Antibody variants against pro-neuregulin-1

The target is pro-neuregulin-1 (membrane-bound isoform-like, from Neognathae): PPKLKEMKNQEAAVGQKLVLRCETTSEYPALRFKWLKNGKEITKKNRPENIKIPKKQKKYSELHIYRATLADAGEYACRVSSKLGNDSTKASVIITDTNESTSKIPASTEGTKTSS

The starting antibody Fv, numbered sequentially along each chain: VH: EVQLQQSGPELVQPGASVKISCKTSGYNFLAMIIHWVKQSHGKSLEWIGGILAAIGKTSYKQSFKDKATLTVDKSSSTAYMELNSLTSEDSAVYYCATNTFEYWGQGTLVTVSA VL: DILLTQSPAILSVSPGERVSFSCRASQSVSDYLHWFQQRINGSPRLLIEYASTLASGIPSRFSGSGSGTDFTLTINSVESEDIADYYCQQIKSEPYTFGSGTKLEIK

Modelled complex:
Amino acid sequence: PPKLKEMKNQEAAVGQKLVLRCETTSEYPALRFKWLKNGKEITKKNRPENIKIPKKQKKYSELHIYRATLADAGEYACRVSSKLGNDSTKASVIITDTNESTSKIPASTEGTKTSS
Amino acid sequence: EVQLQQSGPELVQPGASVKISCKTSGYNFLAMIIHWVKQSHGKSLEWIGGILAAIGKTSYKQSFKDKATLTVDKSSSTAYMELNSLTSEDSAVYYCATNTFEYWGQGTLVTVSA
Amino acid sequence: DILLTQSPAILSVSPGERVSFSCRASQSVSDYLHWFQQRINGSPRLLIEYASTLASGIPSRFSGSGSGTDFTLTINSVESEDIADYYCQQIKSEPYTFGSGTKLEIK
Repeated sequence: PPKLKEMKNQEAAVGQKLVLRCETTSEYPALRFKWLKNGKEITKKNRPENIKIPKKQKKYSELHIYRATLADAGEYACRVSSKLGNDSTKASVIITDTNESTSKIPASTEGTKTSS
Repeated sequence: EVQLQQSGPELVQPGASVKISCKTSGYNFLAMIIHWVKQSHGKSLEWIGGILAAIGKTSYKQSFKDKATLTVDKSSSTAYMELNSLTSEDSAVYYCATNTFEYWGQGTLVTVSA
Repeated sequence: DILLTQSPAILSVSPGERVSFSCRASQSVSDYLHWFQQRINGSPRLLIEYASTLASGIPSRFSGSGSGTDFTLTINSVESEDIADYYCQQIKSEPYTFGSGTKLEIK
């Protein structure tokens, strides 16, 4: 059965490009790759305009996120399948907004009790 | 290791509201979806909805749209569910869970007194 | 909503026996089906993701099979710690739904 390399978690700023690479440890015949975000398959019908999945290579598939937005954050998984079996790997994607105010942590400066 | 710590049990009167917390650690909160699941005594699990922590976008099962409100506080890595207008049918254990339901909180028992 | 029907409601077996749990979906969920274990007073614990993939930390005596509408969870040699309720869940489409569960009892 195919075996996937671990995908690295990624962090990028709003507007940057990200690439996730799903790659097998060895060559395997007739691999099929699927990409998922938060457990839901990314298909041509539901794919955001800023996400591209280029034609796979022999050992890998890539998911490209252009001009990242905060909505692109999440957990991305890659599932590979063949007649010999399946494997999957996943990585988190975090998008930060570099224009955020330093005051986004309002409670930290008060030192108050945290009763709800 | 990813952990989800829920607030403690609630005993409330009919008509009241309750807000359950789910504090996360061990994974970056901004990459999470937090799901909420109801389990009534002796019954199966029922998905209530989920919230994307990075932007606060919610999705609800239709039957819970007027019952539950999901929010997040990014600064504390905590998700919340508020249940309103409580009746005895809302008495249940409520769980939070991550993205693909791999990690679950310990559950919060809500009892609506007769 | 996609209905998941689990059968039987109760399985009663001896330690060491092989046991199988059935889950049938009212429409195809492809392989977007998970299996969970829930011990008394415990939270659900993911056993199998995507029909056949063993979740992290789960003993190899657990396995899953199926695609589309018919799915099976198997324990190839039941141990006393496996006493629990077992649920299937589809994550193909919202609202996500769970089966009614199968209780495993050890004689």

None of these binders has been made or tested, and all structures and binding outcomes are computed predictions.

What does heavy-chain M32->L + N99->T do to the starting design? The variant is predicted to bind more tightly and becomes the parent for the next trial. Position 32 in CDR-H1 makes no lasting target contact with either side chain. In CDR-H3, N99 hydrogen-bonds to target N38 and rests against target E75, whereas T99 simply lies against N38. These contacts do not explain the gain, and neither swap can be credited alone.

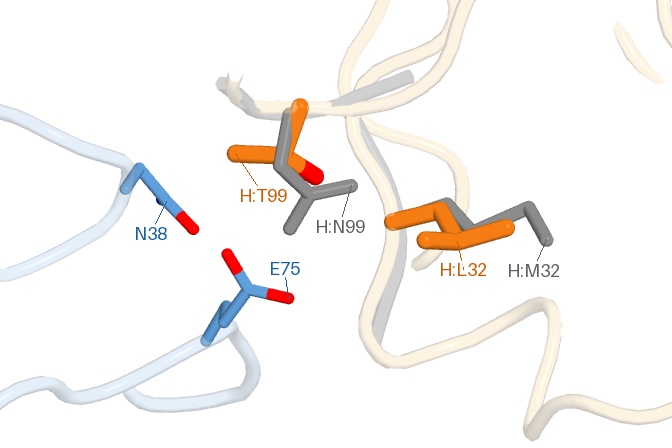
Heavy-chain M32->L + N99->T with target N38 and E75, showing old side chains in gray, new ones in orange and target residues in blue. Dashes in these pictures mark polar contacts in a single prediction; the text follows the consensus of the predictions, so the two can differ.

How does heavy-chain E102->Q + light-chain Y32->T fare? It is a poorer predicted binder. Removing the charge at CDR-H3 position 102 reduces a salt bridge with target K90 to a hydrogen bond. In CDR-L1, the short threonine gives up tyrosine's hydrogen bond to the target E41 backbone and only grazes target G39. Either loss could outweigh the new salt bridge between light-chain D31 and target K34.

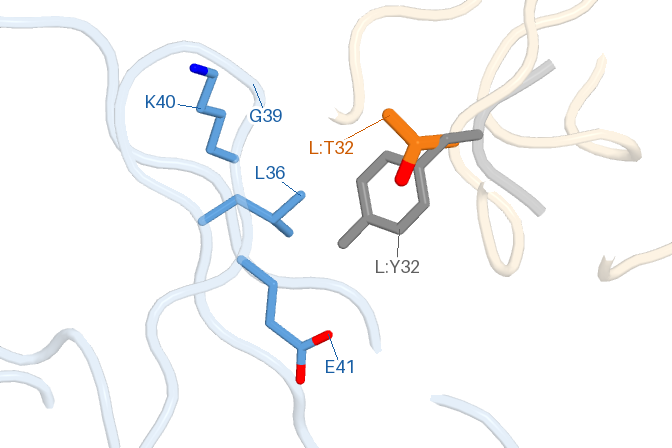
Light-chain Y32->T with target L36, G39, K40 and E41.

What follows from heavy-chain T100->S in CDR-H3? Predicted binding is much weaker. Threonine only brushes target N38, G39, E75 and K90, while serine hydrogen-bonds to E75 and K90 in a shifted pose. Threonine's branched side chain may help hold the loop in shape, a role the new bonds would not replace.

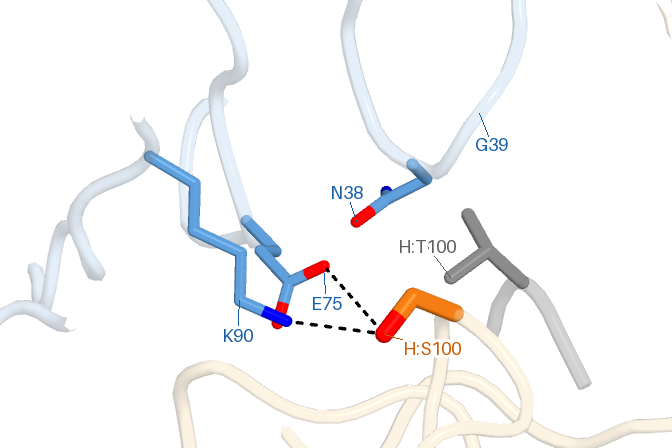
Heavy-chain T100->S with target N38, G39, E75 and K90.

And heavy-chain A31->G, in CDR-H1? This variant is predicted to bind far more weakly. Alanine's methyl group nestles against G74 and S92 on the target's strands, whereas glycine makes only a backbone-to-backbone hydrogen bond with target E75. Losing the methyl probably leaves a gap and may loosen the loop.

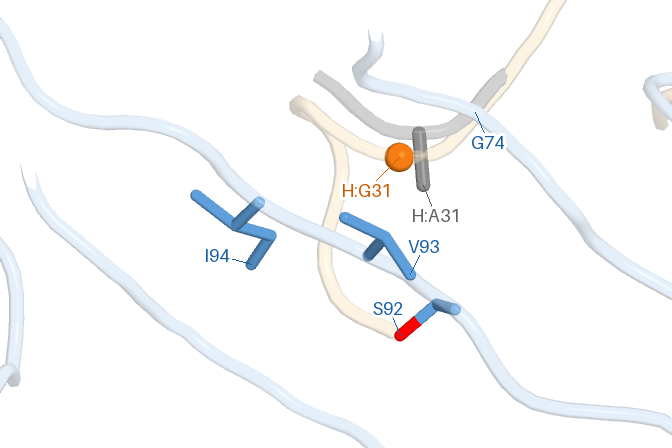
Heavy-chain A31->G with target G74, S92, V93 and I94.

What happens with heavy-chain L52->R in CDR-H2? The result is a better predicted binder, and it becomes the parent. Leucine has no steady contact with the target, but arginine reaches the backbone of target A71 and A73 and hydrogen-bonds there. Its long side chain and donor groups suit backbone carbonyls, apparently enough to offset the like charge of nearby target K37.

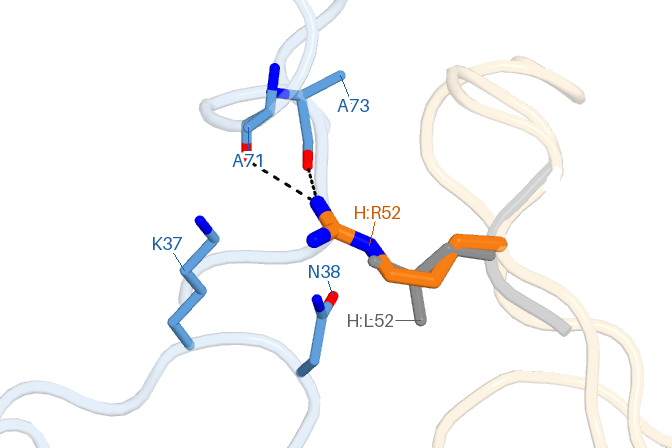
Heavy-chain L52->R with target K37, N38, A71 and A73.

How does heavy-chain R52->K + A54->Y compare with this parent? It is a much poorer predicted binder. Lysine keeps the charge but loses arginine's backbone bonds. Tyrosine lies against target L70 and bonds to the target I95 backbone, and light-chain D31 pairs with target K34. However, heavy-chain N28, L30 and I55 lose contacts with target S92, I94 and L70, respectively. Lost bonds at 52 and crowding at 54 are both plausible causes.

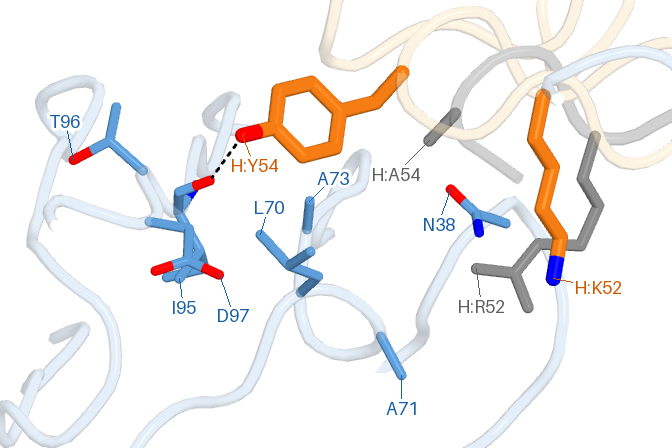
Heavy-chain R52->K + A54->Y with target L70, A71, A73, I95 and neighbouring residues.

What about heavy-chain I33->Y + light-chain Y32->N? The variant is predicted to bind far more weakly, and its placement on the target is uncertain. In the parent, I33 sits against target N38, while Y32 rests against target K40 and bonds to the E41 backbone. Both swaps change side-chain size along this target loop, but no reliable new contacts are available to explain the drop.

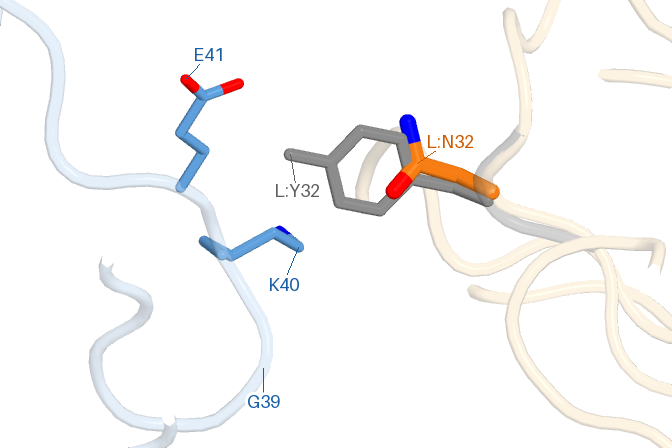
Light-chain Y32->N with target G39, K40 and E41, the variant laid onto the parent's pose.

What does heavy-chain A31->M do? Predicted binding is much weaker. Methionine touches target E75 and I94 as well as G74 and S92, but the pose moves. Heavy-chain N28 loses its bond to S92, and light-chain Y32 and Y50 stop pressing against target K40 and G39, though light-chain E94 gains a salt bridge with K40. The site seems too tight for a long side chain.

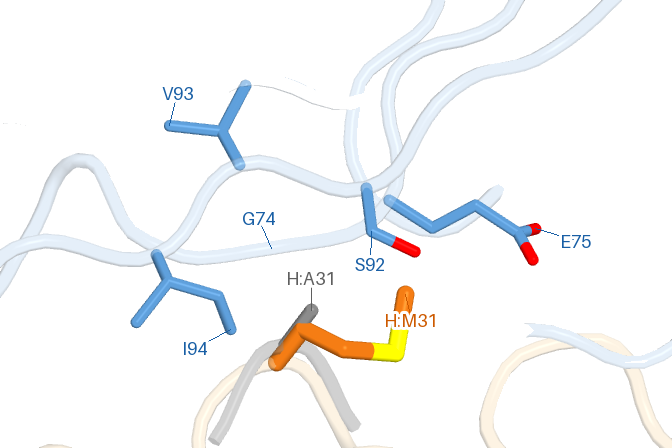
Heavy-chain A31->M with target G74, E75, S92, V93 and I94.

What is the effect of heavy-chain Y27->H in CDR-H1? Predicted binding is about the same, so the parent stays. Tyrosine hydrogen-bonds to target E75 and leans against target S92. Histidine holds neither contact, and heavy-chain N28 also loses its bond to S92. These interactions appear to contribute little.

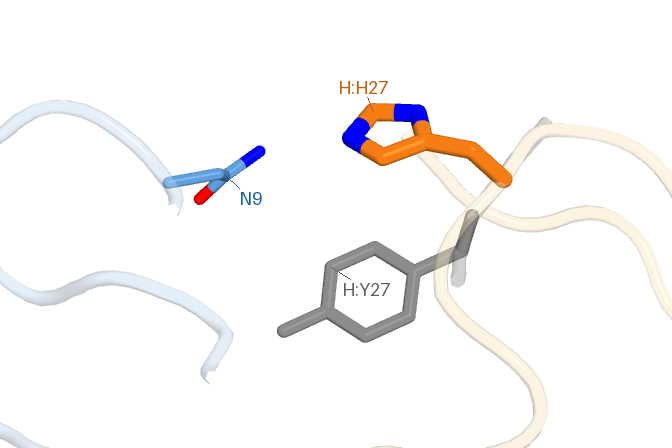
Heavy-chain Y27->H with target N9, the parent laid onto the new pose.

How does light-chain Y50->F in CDR-L2 turn out? It is predicted to bind more weakly. The ring still lies against target L36 and R79, but without the hydroxyl it loses its contact with target G39, including a backbone hydrogen bond. That hydroxyl probably helps fasten the light chain to the target loop.

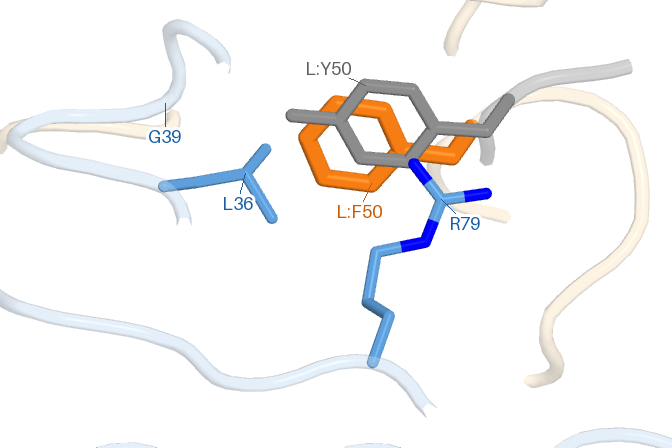
Light-chain Y50->F with target L36, G39 and R79.

What comes of heavy-chain R52->Q + T100->L? The pair makes a poorer predicted binder. Glutamine keeps the bonds to the target A71 and A73 backbone without a like charge beside K37, and leucine, like threonine, only skims the target. Elsewhere, contacts shift toward target E75 and E41 and away from S92 and K40. The contacts do not reveal which swap is responsible.

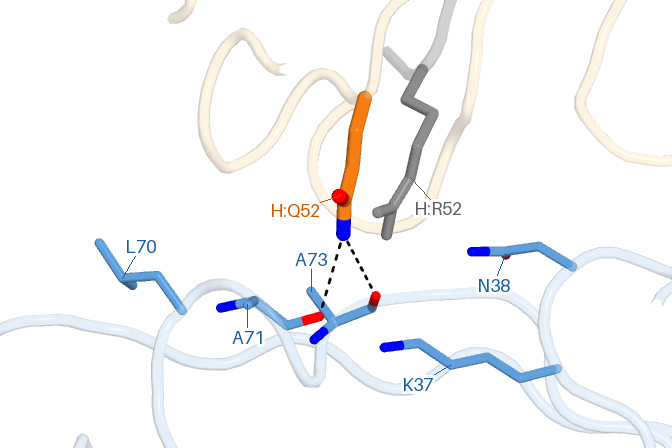
Heavy-chain R52->Q with target K37, N38, L70, A71 and A73.

And heavy-chain T100->I alone? Predicted binding is essentially unchanged, and the swap is not kept. Isoleucine grazes target G39 and E75 much as threonine does. Both branch at the beta carbon, unlike serine and leucine, which suggests that shape matters more here than a hydroxyl.

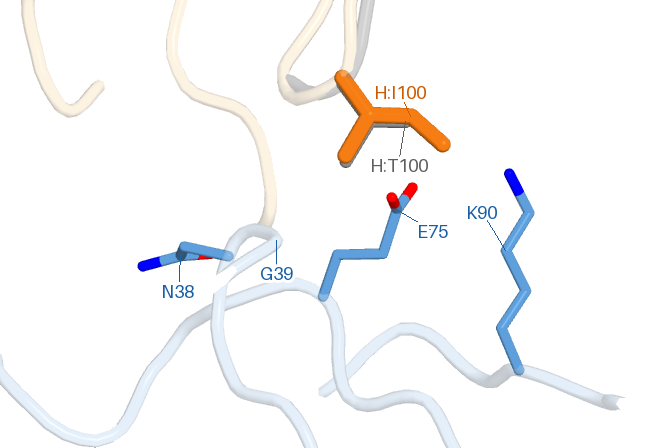
Heavy-chain T100->I with target N38, G39, E75 and K90.

How does light-chain Y96->H in CDR-L3 compare? It is about as good a predicted binder as the parent, which stays. Tyrosine lies against target K40 and hydrogen-bonds to it, while the shorter histidine makes only glancing contact. A flexible lysine that water can solvate may gain little from that bond.

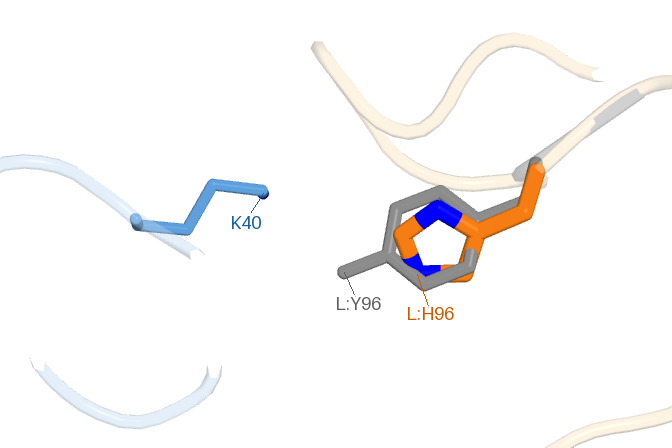
Light-chain Y96->H with target K40, the parent laid onto the new pose.

What does heavy-chain N28->L in CDR-H1 bring? There is no clear change in predicted binding, and the parent stays. Asparagine bonds to target S92 and rests against S92 and I94, whereas leucine only brushes these and target N9. Heavy-chain Y27 loses its E75 and S92 contacts, while heavy-chain T99 meets E75. This part of CDR-H1 again appears tolerant.

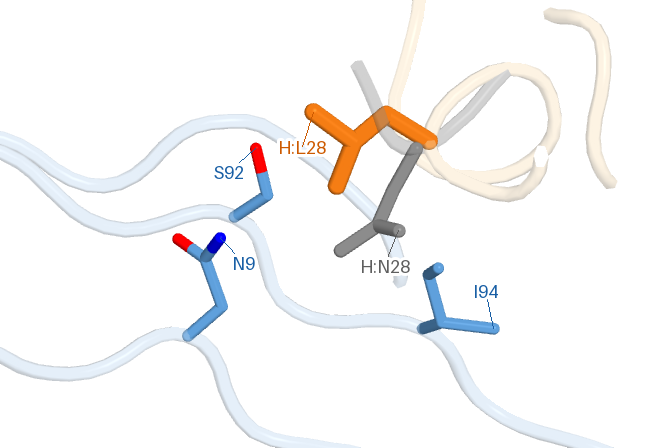
Heavy-chain N28->L with target N9, S92 and I94.

What happens with heavy-chain A31->K? It is predicted to bind much more weakly, with no dependable pose. Alanine fits against target G74 and S92 while its backbone bonds to target E75. Although E75 offers an opposite charge, lysine is probably too long for this space, like methionine.

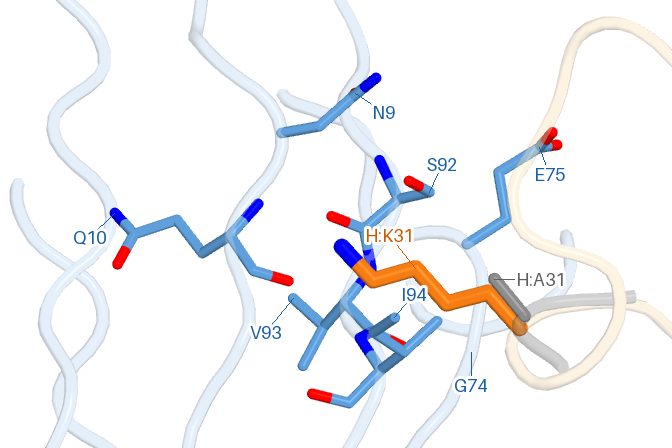
Heavy-chain A31->K with target G74, E75, S92 and neighbouring residues, the variant laid onto the parent's pose.

How does light-chain E49->S + Y50->V fare? The variant is a far poorer predicted binder. Framework residue E49 only skims target R79 and S88, while Y50 spans target L36, G39 and R79. Neither replacement keeps a steady contact, and light-chain Y32 loses its hold on target K40 and E41. Removing the ring is a likely contributor, though the swaps are not separated.

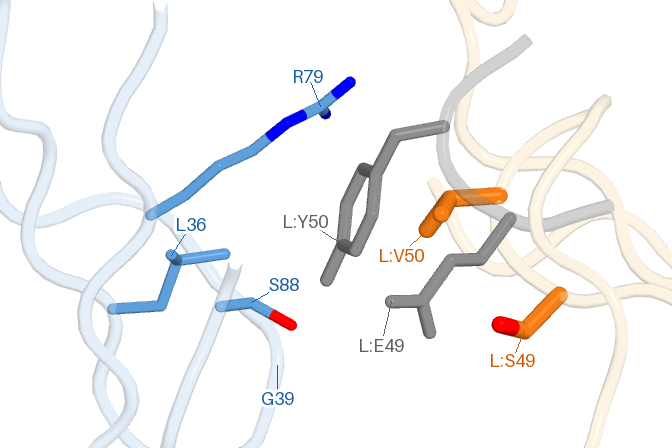
Light-chain E49->S + Y50->V with target L36, G39, R79 and S88.

What does heavy-chain L30->F + T99->I do? Predicted binding is far weaker. In CDR-H1, leucine sits against target I94, but phenylalanine only grazes target A73. Isoleucine keeps the contact with target N38 and adds E75. The pose shifts, and heavy-chain N28 loses its bond to target S92 while light-chain Y50 no longer presses against target G39. Extra bulk at either position could be the cause.

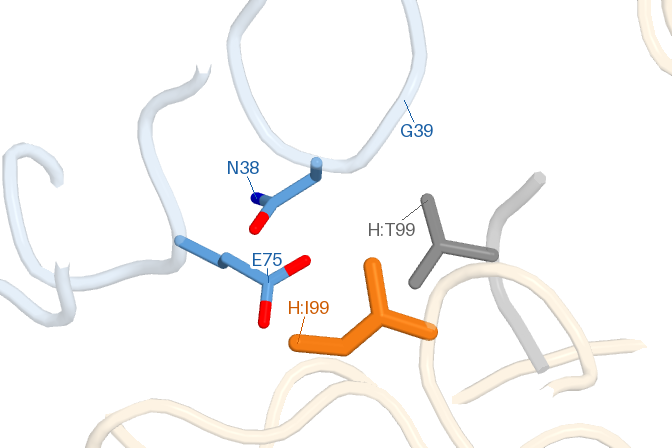
Heavy-chain T99->I with target N38, G39 and E75.

The best design carries heavy-chain M32->L + L52->R + N99->T. It is predicted to bind far more tightly than the start, with a confidently modelled interface.

Its sequence is: VH: EVQLQQSGPELVQPGASVKISCKTSGYNFLALIIHWVKQSHGKSLEWIGGIRAAIGKTSYKQSFKDKATLTVDKSSSTAYMELNSLTSEDSAVYYCATTTFEYWGQGTLVTVSA VL: DILLTQSPAILSVSPGERVSFSCRASQSVSDYLHWFQQRINGSPRLLIEYASTLASGIPSRFSGSGSGTDFTLTINSVESEDIADYYCQQIKSEPYTFGSGTKLEIK

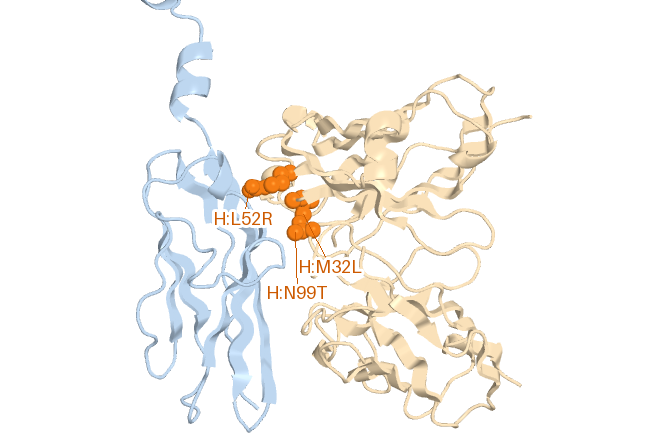
The final complex, with the target in pale blue, the binder in pale orange and side chains that differ from the start as orange spheres.

Against this target, the predictions favor a close fit and hydrogen bonds to its backbone. The clearest preferences are alanine at heavy-chain 31 against target G74 and S92, arginine at heavy-chain 52 reaching the target A71 and A73 backbone, and tyrosine at light-chain 50, with its ring against target L36 and R79 and its hydroxyl at G39. Heavy-chain 100 appears to suit a beta-branched residue, either threonine or isoleucine.

Evidence from paired swaps is less certain. It favors heavy-chain L32 with T99, and keeping heavy-chain L30 against target I94, heavy-chain I33 against target N38, heavy-chain E102 paired with target K90, and light-chain Y32 along target K40 and E41. Heavy-chain 27 and 28 and light-chain 96 tolerate the swaps tried.

The predictions disfavor glycine or long side chains at heavy-chain 31, serine at heavy-chain 100 and removing the hydroxyl at light-chain 50. They also argue against adding local contacts at the cost of shifting the whole pose.